# A nanobody against the DjlA N-terminal domain-containing protein

The target is the co-chaperone DjlA N-terminal domain-containing protein.

Target sequence: MQLSATDALVHVMVMAAVSDKDVTDREMDRFAALISRWPVFENFDIGRLPEVASSCVETVNKAGLDALLDQIAQTLEPRLQETAYAIAVEIATVDLTLNQEELRMLEMIRDAFSIDRLTTAAIETSARIRHRRL

Starting nanobody, numbered sequentially along the chain: QVQLVESGGGLVQAGGSLRLSCAASGRTFGSGFMGWFRQAPGKEREFVAVVFVSSGITDYAHSVKGRFTISRDNAKNTVYLQMNSLKPEDTAVYYCAVFRLRKRLRVDYYWGQGTQVTVSS

Co-folded model of the target and the binder:
Amino acid sequence: MQLSATDALVHVMVMAAVSDKDVTDREMDRFAALISRWPVFENFDIGRLPEVASSCVETVNKAGLDALLDQIAQTLEPRLQETAYAIAVEIATVDLTLNQEELRMLEMIRDAFSIDRLTTAAIETSARIRHRRL
Amino acid sequence: QVQLVESGGGLVQAGGSLRLSCAASGRTFGSGFMGWFRQAPGKEREFVAVVFVSSGITDYAHSVKGRFTISRDNAKNTVYLQMNSLKPEDTAVYYCAVFRLRKRLRVDYYWGQGTQVTVSS
């Protein structure tokens, strides 16, 4: 399966949102914010989101999460792998408490991508600081 | 199972206005979006407008920004498309859609039957 860089980033976003429970309103709010505001999505047609999300699901069901992550890692330049991880963290930190599925997903993404440890730590710390409540 | 029923289409002169409605029945749409797409004769279906259900964040195709407004009535589970300053190029079948991302990477994507909008010059 061939992915564009933008579609690969959407796949990461979808993967980061899902767990054994239905996607929450706050997670979908974070989807909307990312797609509307982040430069990597400037030219993404939001009308394609259902198609791309369905393709993500199909790939995971047929080939597994590890295979999809390897394909994404091959698709994305290292600088965009950093952006992909930032996207995953934004989605995973929506409730300020990471469950075990979210933690495992973030670990799998870090393992699949070539991002130095200081950069992943900075991304995680920035998300925690920016989403604090009073 | 979700059913979507569009209404409000019709014939209107250029410069006029129409308001489309889409009523959704069935289970709630707490996490997802509701939106409008359109398909003109001989063209592919294209995105028009979307509202994310929980946040109320909206987005529009460039061709309709400033002329069309999407809104939602949570109590009635209904989305509206106010179309102003209509042009002949807006002539199309307008489809309501609902998208929801489910647990375990499942996707719900539902379409209405469509309502014809015709803009005469």
């Amino acid at each position: 399966m061939q992915l564009s860089a933008t579609d690969a980033l959407v796949h990461v976003m979808v993967m980061a949102a899902v767990s054994d429970k239905d996607v929450t309103d706050r997670e979908m709010d974070r989807f909307a914010a990312l797609i509307s505001r982040w430069p990597v999505f400037e030219n993404f047609d939001i009308g394609r989101l259902p198609e791309v999300a369905s393709s993500c699901v199909e790939t995971v069901n047929k080939a597994g999460l590890d295979a999809l992550l390897d394909q994404i890692a091959q698709t994305l330049e290292p600088r965009l792998q950093e952006t992909a991880y930032a996207i995953a963290v934004e989605i995973a930190t929506v409730d300020l408490t990471l469950n075990q599925e979210e933690l495992r997903m973030l670990e799998m993404i870090r393992d699949a991508f070539s991002i130095d440890r200081l950069t992943t730590a900075a991304i995680e710390t920035s998300a925690r600081i920016r989403h604090r409540r009073l | 199972q979700v059913q979507l029923v569009e209404s409000g289409g019709g014939l209107v002169q250029a410069g006029g206005s129409l308001r489309l409605s889409c009523a959704a029945s069935g289970r709630t749409f707490g996490s997802g979006f509701m939106g409008w797409f359109r398909q003109a004769p001989g063209k592919e279906r294209e995105f028009v407008a979307v509202v994310f259900v929980s946040s109320g964040i909206t987005d529009y195709a460039h061709s309709v920004k400033g002329r069309f407004t999407i809104s939602r009535d949570n109590a009635k589970n209904t989305v509206y498309l106010q179309m102003n300053s209509l042009k002949p190029e807006d002539t199309a079948v307008y489809y309501c859609a609902v998208f929801r991302l489910r647990k375990r990477l499942r996707v719900d994507y539902y379409w209405g039957q469509g309502t014809q909008v015709t803009v005469s010059s």

All structures and binding changes described here were predicted by computation, not observed in experiments.

## CDR3 and its neighbouring loops

The first mutant carried Y109F in the binder's CDR3, where the tyrosine lay against target P50. This substitution was predicted to benefit binding and was kept in the working design. F109 retained the proline contact, suggesting that the ring was sufficient and the hydroxyl dispensable.

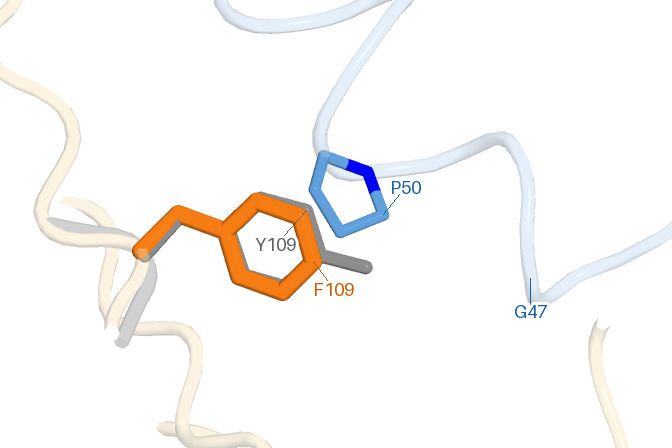
Y109F near target G47 and P50, with the old side chain gray, the new one orange and target residues blue. Here and below, any dashes link polar atoms that lie close in one sampled model; only those that persist from model to model count as bonds in the text.

L101W enlarged a CDR3 leucine that touched target V14, V23 and F31. The sequence containing it was predicted to bind more loosely and was set aside. Tryptophan reached the same residues, but binder F99 lost target A53 and binder K103 lost its packing against target D22. The bulky ring probably displaced the surrounding loop.

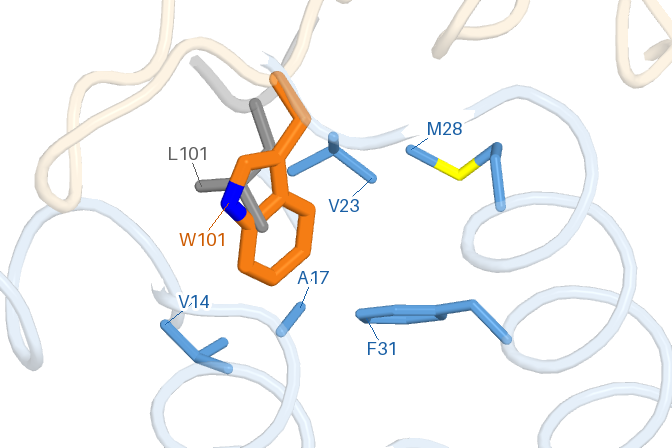
L101W among target V14, A17, V23, M28 and F31.

S55G and F109A came together. In CDR2, S55 had touched target D29 and hydrogen-bonded to it through the backbone, while F109 covered target P50. With this pair, the target was expected to be held far more weakly, and neither was adopted. No reliable binding arrangement emerged. Both substitutions removed contacting atoms, so their effects could not be separated.

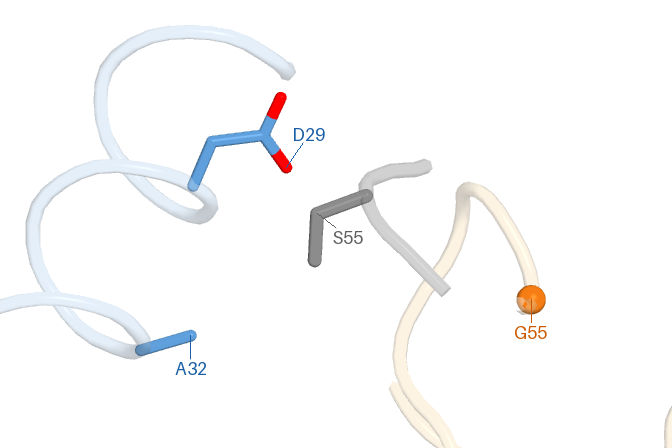
S55G near target D29 and A32, with the mutant superimposed on the earlier design's pose.

The next mutant combined S31A in CDR1 with K103R in CDR3. The backbone of S31 had hydrogen-bonded to target D25, and K103 lay along target D20, K21 and D22. The prediction classed the pair as affinity-neutral, leaving the working design unchanged. A31 made no consistent contact, whereas R103 added a salt bridge and a backbone hydrogen bond to target D22. The loss and gain may have cancelled, or both may have mattered little.

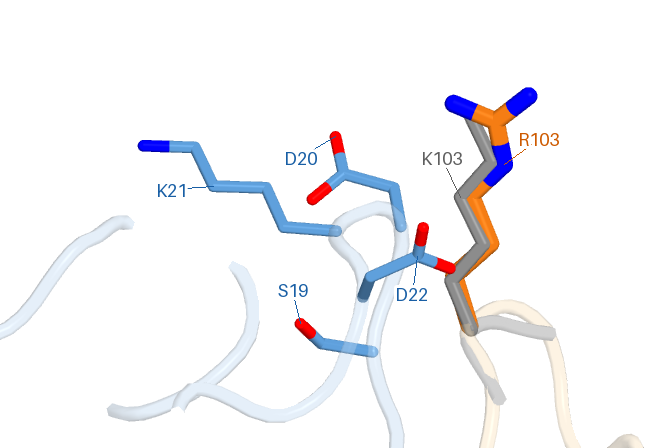
K103R beside target S19, D20, K21 and D22.

G30S added a side chain to a CDR1 position that only grazed target D25. Predicted affinity was essentially conserved, and glycine stayed. S30 remained peripheral, while binder S31 traded its backbone hydrogen bond to target D25 for simple packing.

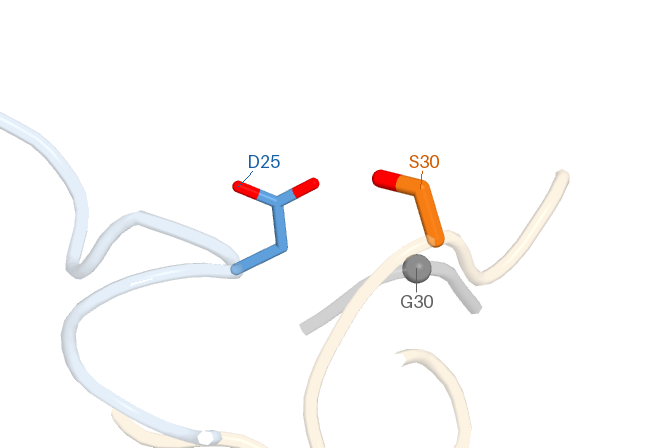
G30S near target D25.

## The hydrophobic face of the target helices

F99Y and L105M altered two CDR3 residues at once. F99 had rested on target L49, P50 and A53, and L105 on target V14, V18, V57 and V60. The computed call was that binding was sharply down, and both were discarded. The mutant had no dependable pose. A buried hydroxyl at 99 or a more flexible chain at 105 could have been costly, but neither was tested alone.

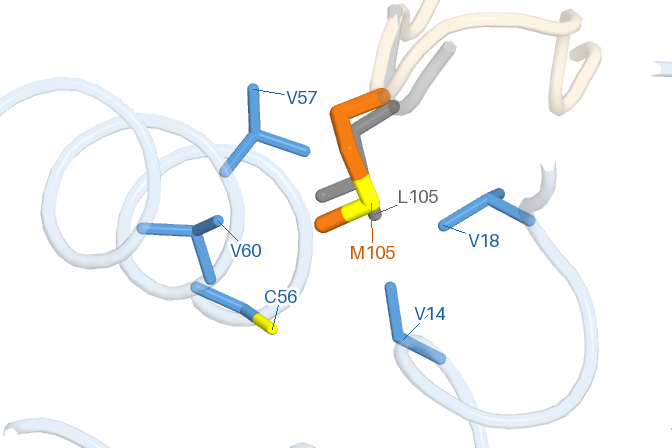
L105M among target V14, V18, C56, V57 and V60.

F33W enlarged the CDR1 ring that met target L49 and P50. It was predicted to be beneficial and joined the working design. W33 kept target P50 but lost L49, while binder L101 gained contact with target V18. The advantage may therefore have come from a better seating of the neighbouring CDR3.

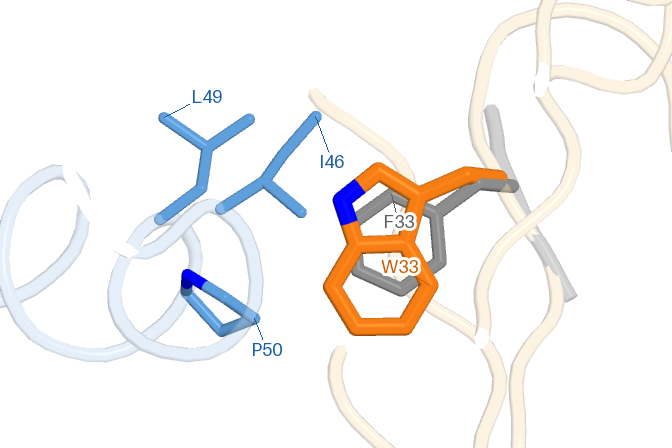
F33W beside target I46, L49 and P50.

L101Y replaced the leucine now nestled against target V18, V23 and F31. This sequence was modelled as binding much more loosely, with no trustworthy pose, so leucine stayed. Together with L101W, it suggested a site suited to a compact aliphatic chain. Tyrosine may have fared especially badly because it also brought a hydroxyl into nonpolar surroundings.

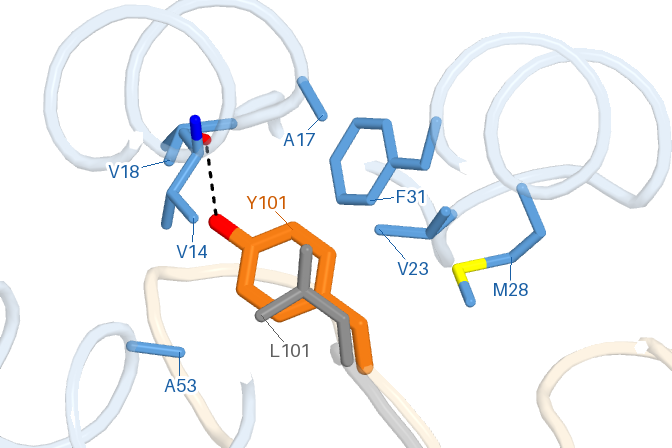
L101Y among target V14, A17, V18, V23, M28, F31 and A53.

V107I lengthened a CDR3 side chain that touched target A53. The target was expected to be held about equally tightly, and valine was retained. Isoleucine also reached target V57, so there was room for it, but the extra contact brought no evident benefit.

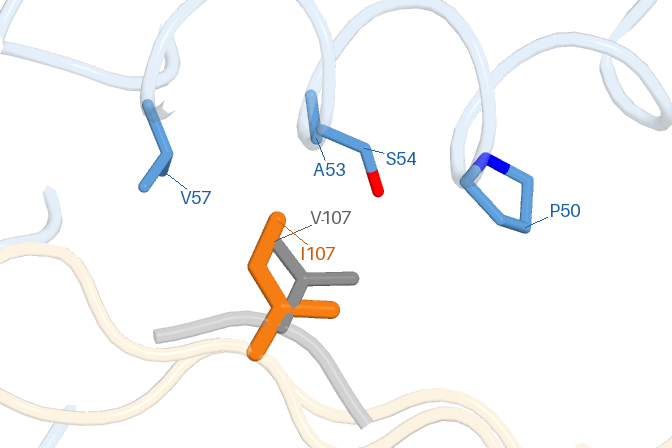
V107I near target P50, A53, S54 and V57.

## The acidic loop and adjoining helices

S31R was paired with F52S. Binder S31 had hydrogen-bonded to target D25 and the backbone of V23, while F52 in CDR2 covered target M28, A32 and I46. The pair was predicted to reduce affinity and was dropped. R31 kept the V23 bond and formed a salt bridge with target D25, and S52 hydrogen-bonded to target D29. Binder W33 left target P50 for the patch F52 had vacated, and L101 lost target V18. The polar gains apparently did not repay the disturbed hydrophobic packing, although neither substitution was isolated.

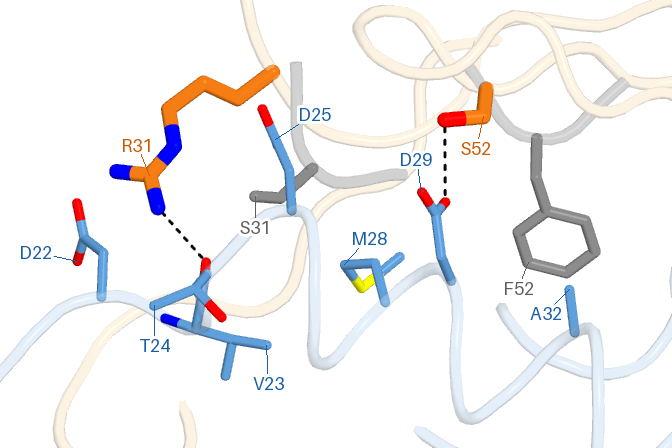
S31R and F52S near target D22, V23, T24, D25, M28, D29 and A32.

R104Y replaced a CDR3 arginine that by now only brushed target V18, S19 and D20. Computed affinity was about the same, and arginine remained. Y104 leaned on target D20 and made a backbone-to-backbone hydrogen bond with S19. Such bonds need no particular side chain, which may explain the tolerance.

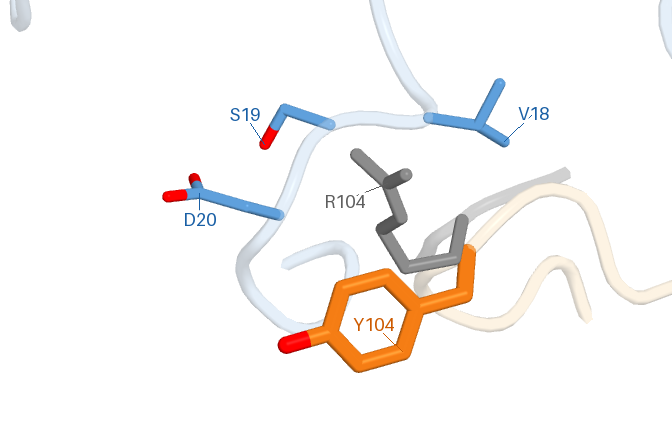
R104Y beside target V18, S19 and D20.

## CDR3 against the helical surface

L105W enlarged the binder leucine that contacted target V18, V57 and V60. Here the prediction was that binding was up, and tryptophan was carried forward. W105 kept those partners, reached target M15, L65 and M105, and hydrogen-bonded through its backbone to target N61. Unlike the site around binder position 101, this one seemed roomy enough for a large ring.

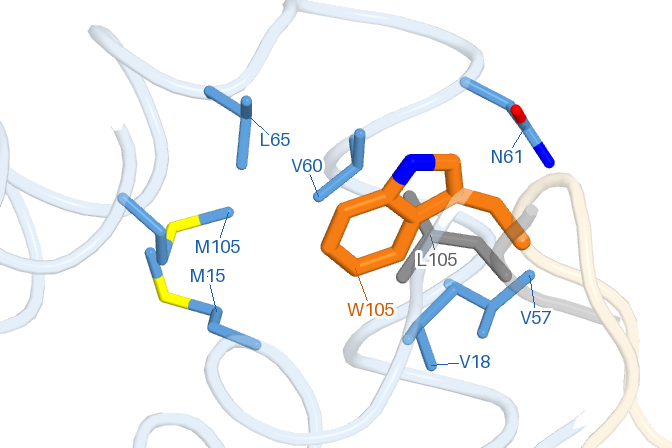
L105W among target M15, V18, V57, V60, N61, L65 and M105.

F109P replaced the binder ring on target P50. It was predicted to be strongly detrimental and was rejected. P109 made no lasting contact, and a new contact between binder R102 and target D22 did not compensate. Proline also constrains the backbone, but this result and the earlier mutant containing F109A were both consistent with a need for an aromatic ring.

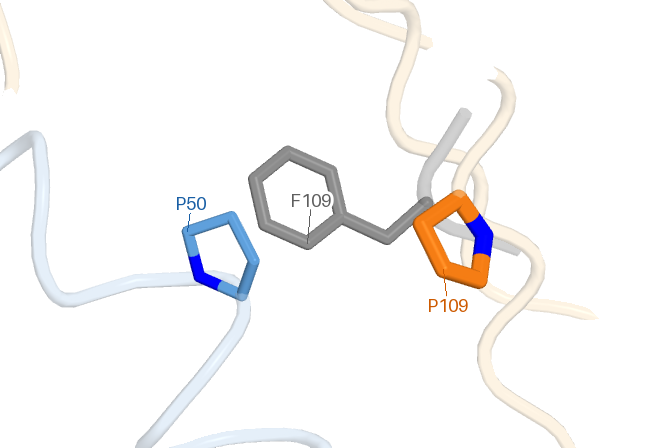
F109P near target P50.

W105G removed the binder side chain spanning target M15, V18, V57, V60, L65 and M105. This sequence was predicted to bind with roughly unchanged tightness, and the working design kept tryptophan. G105 merely skimmed target V18 and V57. Elsewhere, binder F47 gained target D45, R102 gained target D22, and V107 traded target V57 for P50. These shifts did not clearly explain the tolerance, which cautioned against crediting the earlier tryptophan gain simply to its extensive packing.

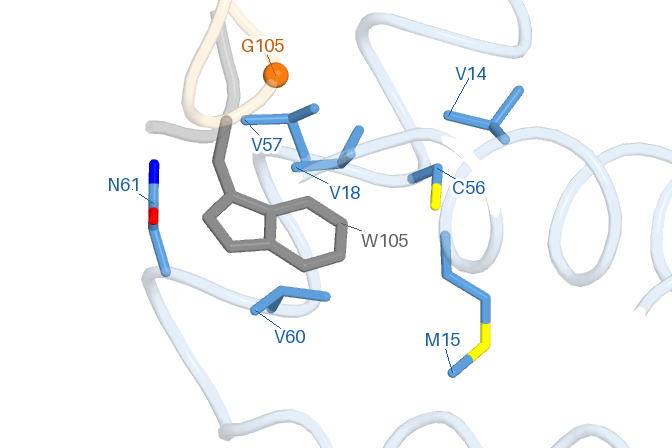
W105G among target V14, M15, V18, C56, V57, V60 and N61.

## Around target M28 and the acidic loop

G32L in CDR1 came with S54G in CDR2. G32 had scarcely reached target M28, while S54 touched target D25 and hydrogen-bonded to D29. With both adopted, the target was expected to be held more tightly, and they entered the working design. L32 settled against target M28 and F31, whereas G54 made only slight contact with D29. Binder F52 exchanged target M28 for I35, K103 gained a salt bridge to target D22, and R104 formed a backbone bond with target V18. Binder S31 and S55 lost contacts with target V23 and D29, respectively. Covering hydrophobic surface plausibly outweighed these losses, but the credit belonged to the pair.

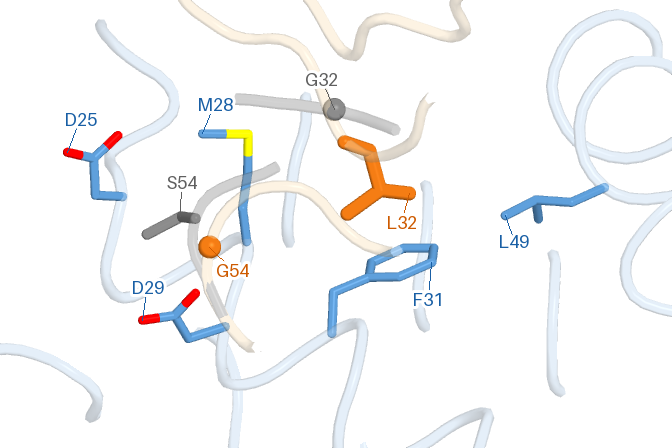
G32L and S54G near target D25, M28, D29, F31 and L49.

K103R was then tried alone, replacing a lysine that touched target K21 and D22 and formed a salt bridge with D22. It was classed as neutral for predicted affinity, so lysine stayed. Arginine reproduced those interactions, suggesting that either positive side chain served.

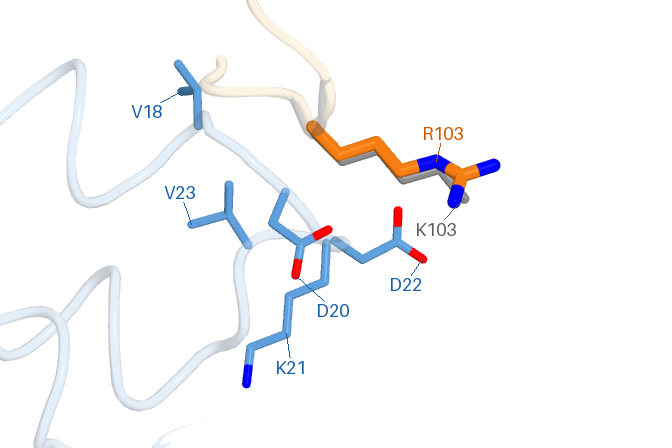
K103R beside target V18, D20, K21, D22 and V23.

## What this target wants

The best design carried G32L, F33W, S54G, L105W and Y109F. It had a confidently modelled interface and was predicted to bind far better than the starting nanobody.

Final sequence: QVQLVESGGGLVQAGGSLRLSCAASGRTFGSLWMGWFRQAPGKEREFVAVVFVGSGITDYAHSVKGRFTISRDNAKNTVYLQMNSLKPEDTAVYYCAVFRLRKRWRVDFYWGQGTQVTVSS

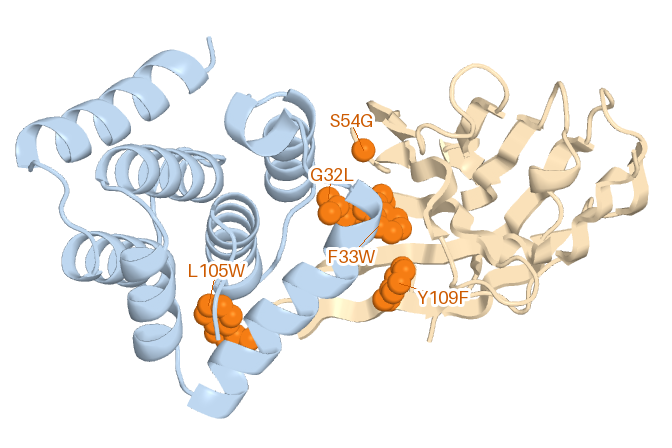
The final complex, with the target pale blue, the binder pale orange and side chains that differ from the start as orange spheres.

The predictions favored hydrophobic coverage of the target's helices. Binder W33, F99 and F109 placed aromatic rings around target P50, with framework F37 and F47 meeting nearby target G47. Binder F52 covered target A32, I35 and I46. Leucine suited binder position 101, against target V18, V23 and F31, and L32, introduced alongside G54, covered target M28 and F31. At binder position 105, tryptophan was preferred to leucine, although glycine did about as well as tryptophan.

The polar edge was more permissive. Lysine or arginine at binder position 103 paired with target D22, and the substitutions at 30 and 104 changed little. The predictions argued against large aromatics at 101 and proline at 109. They also disfavored the pairs S55G with F109A, F99Y with L105M, and S31R with F52S, each of which removed an aromatic ring or made one more polar.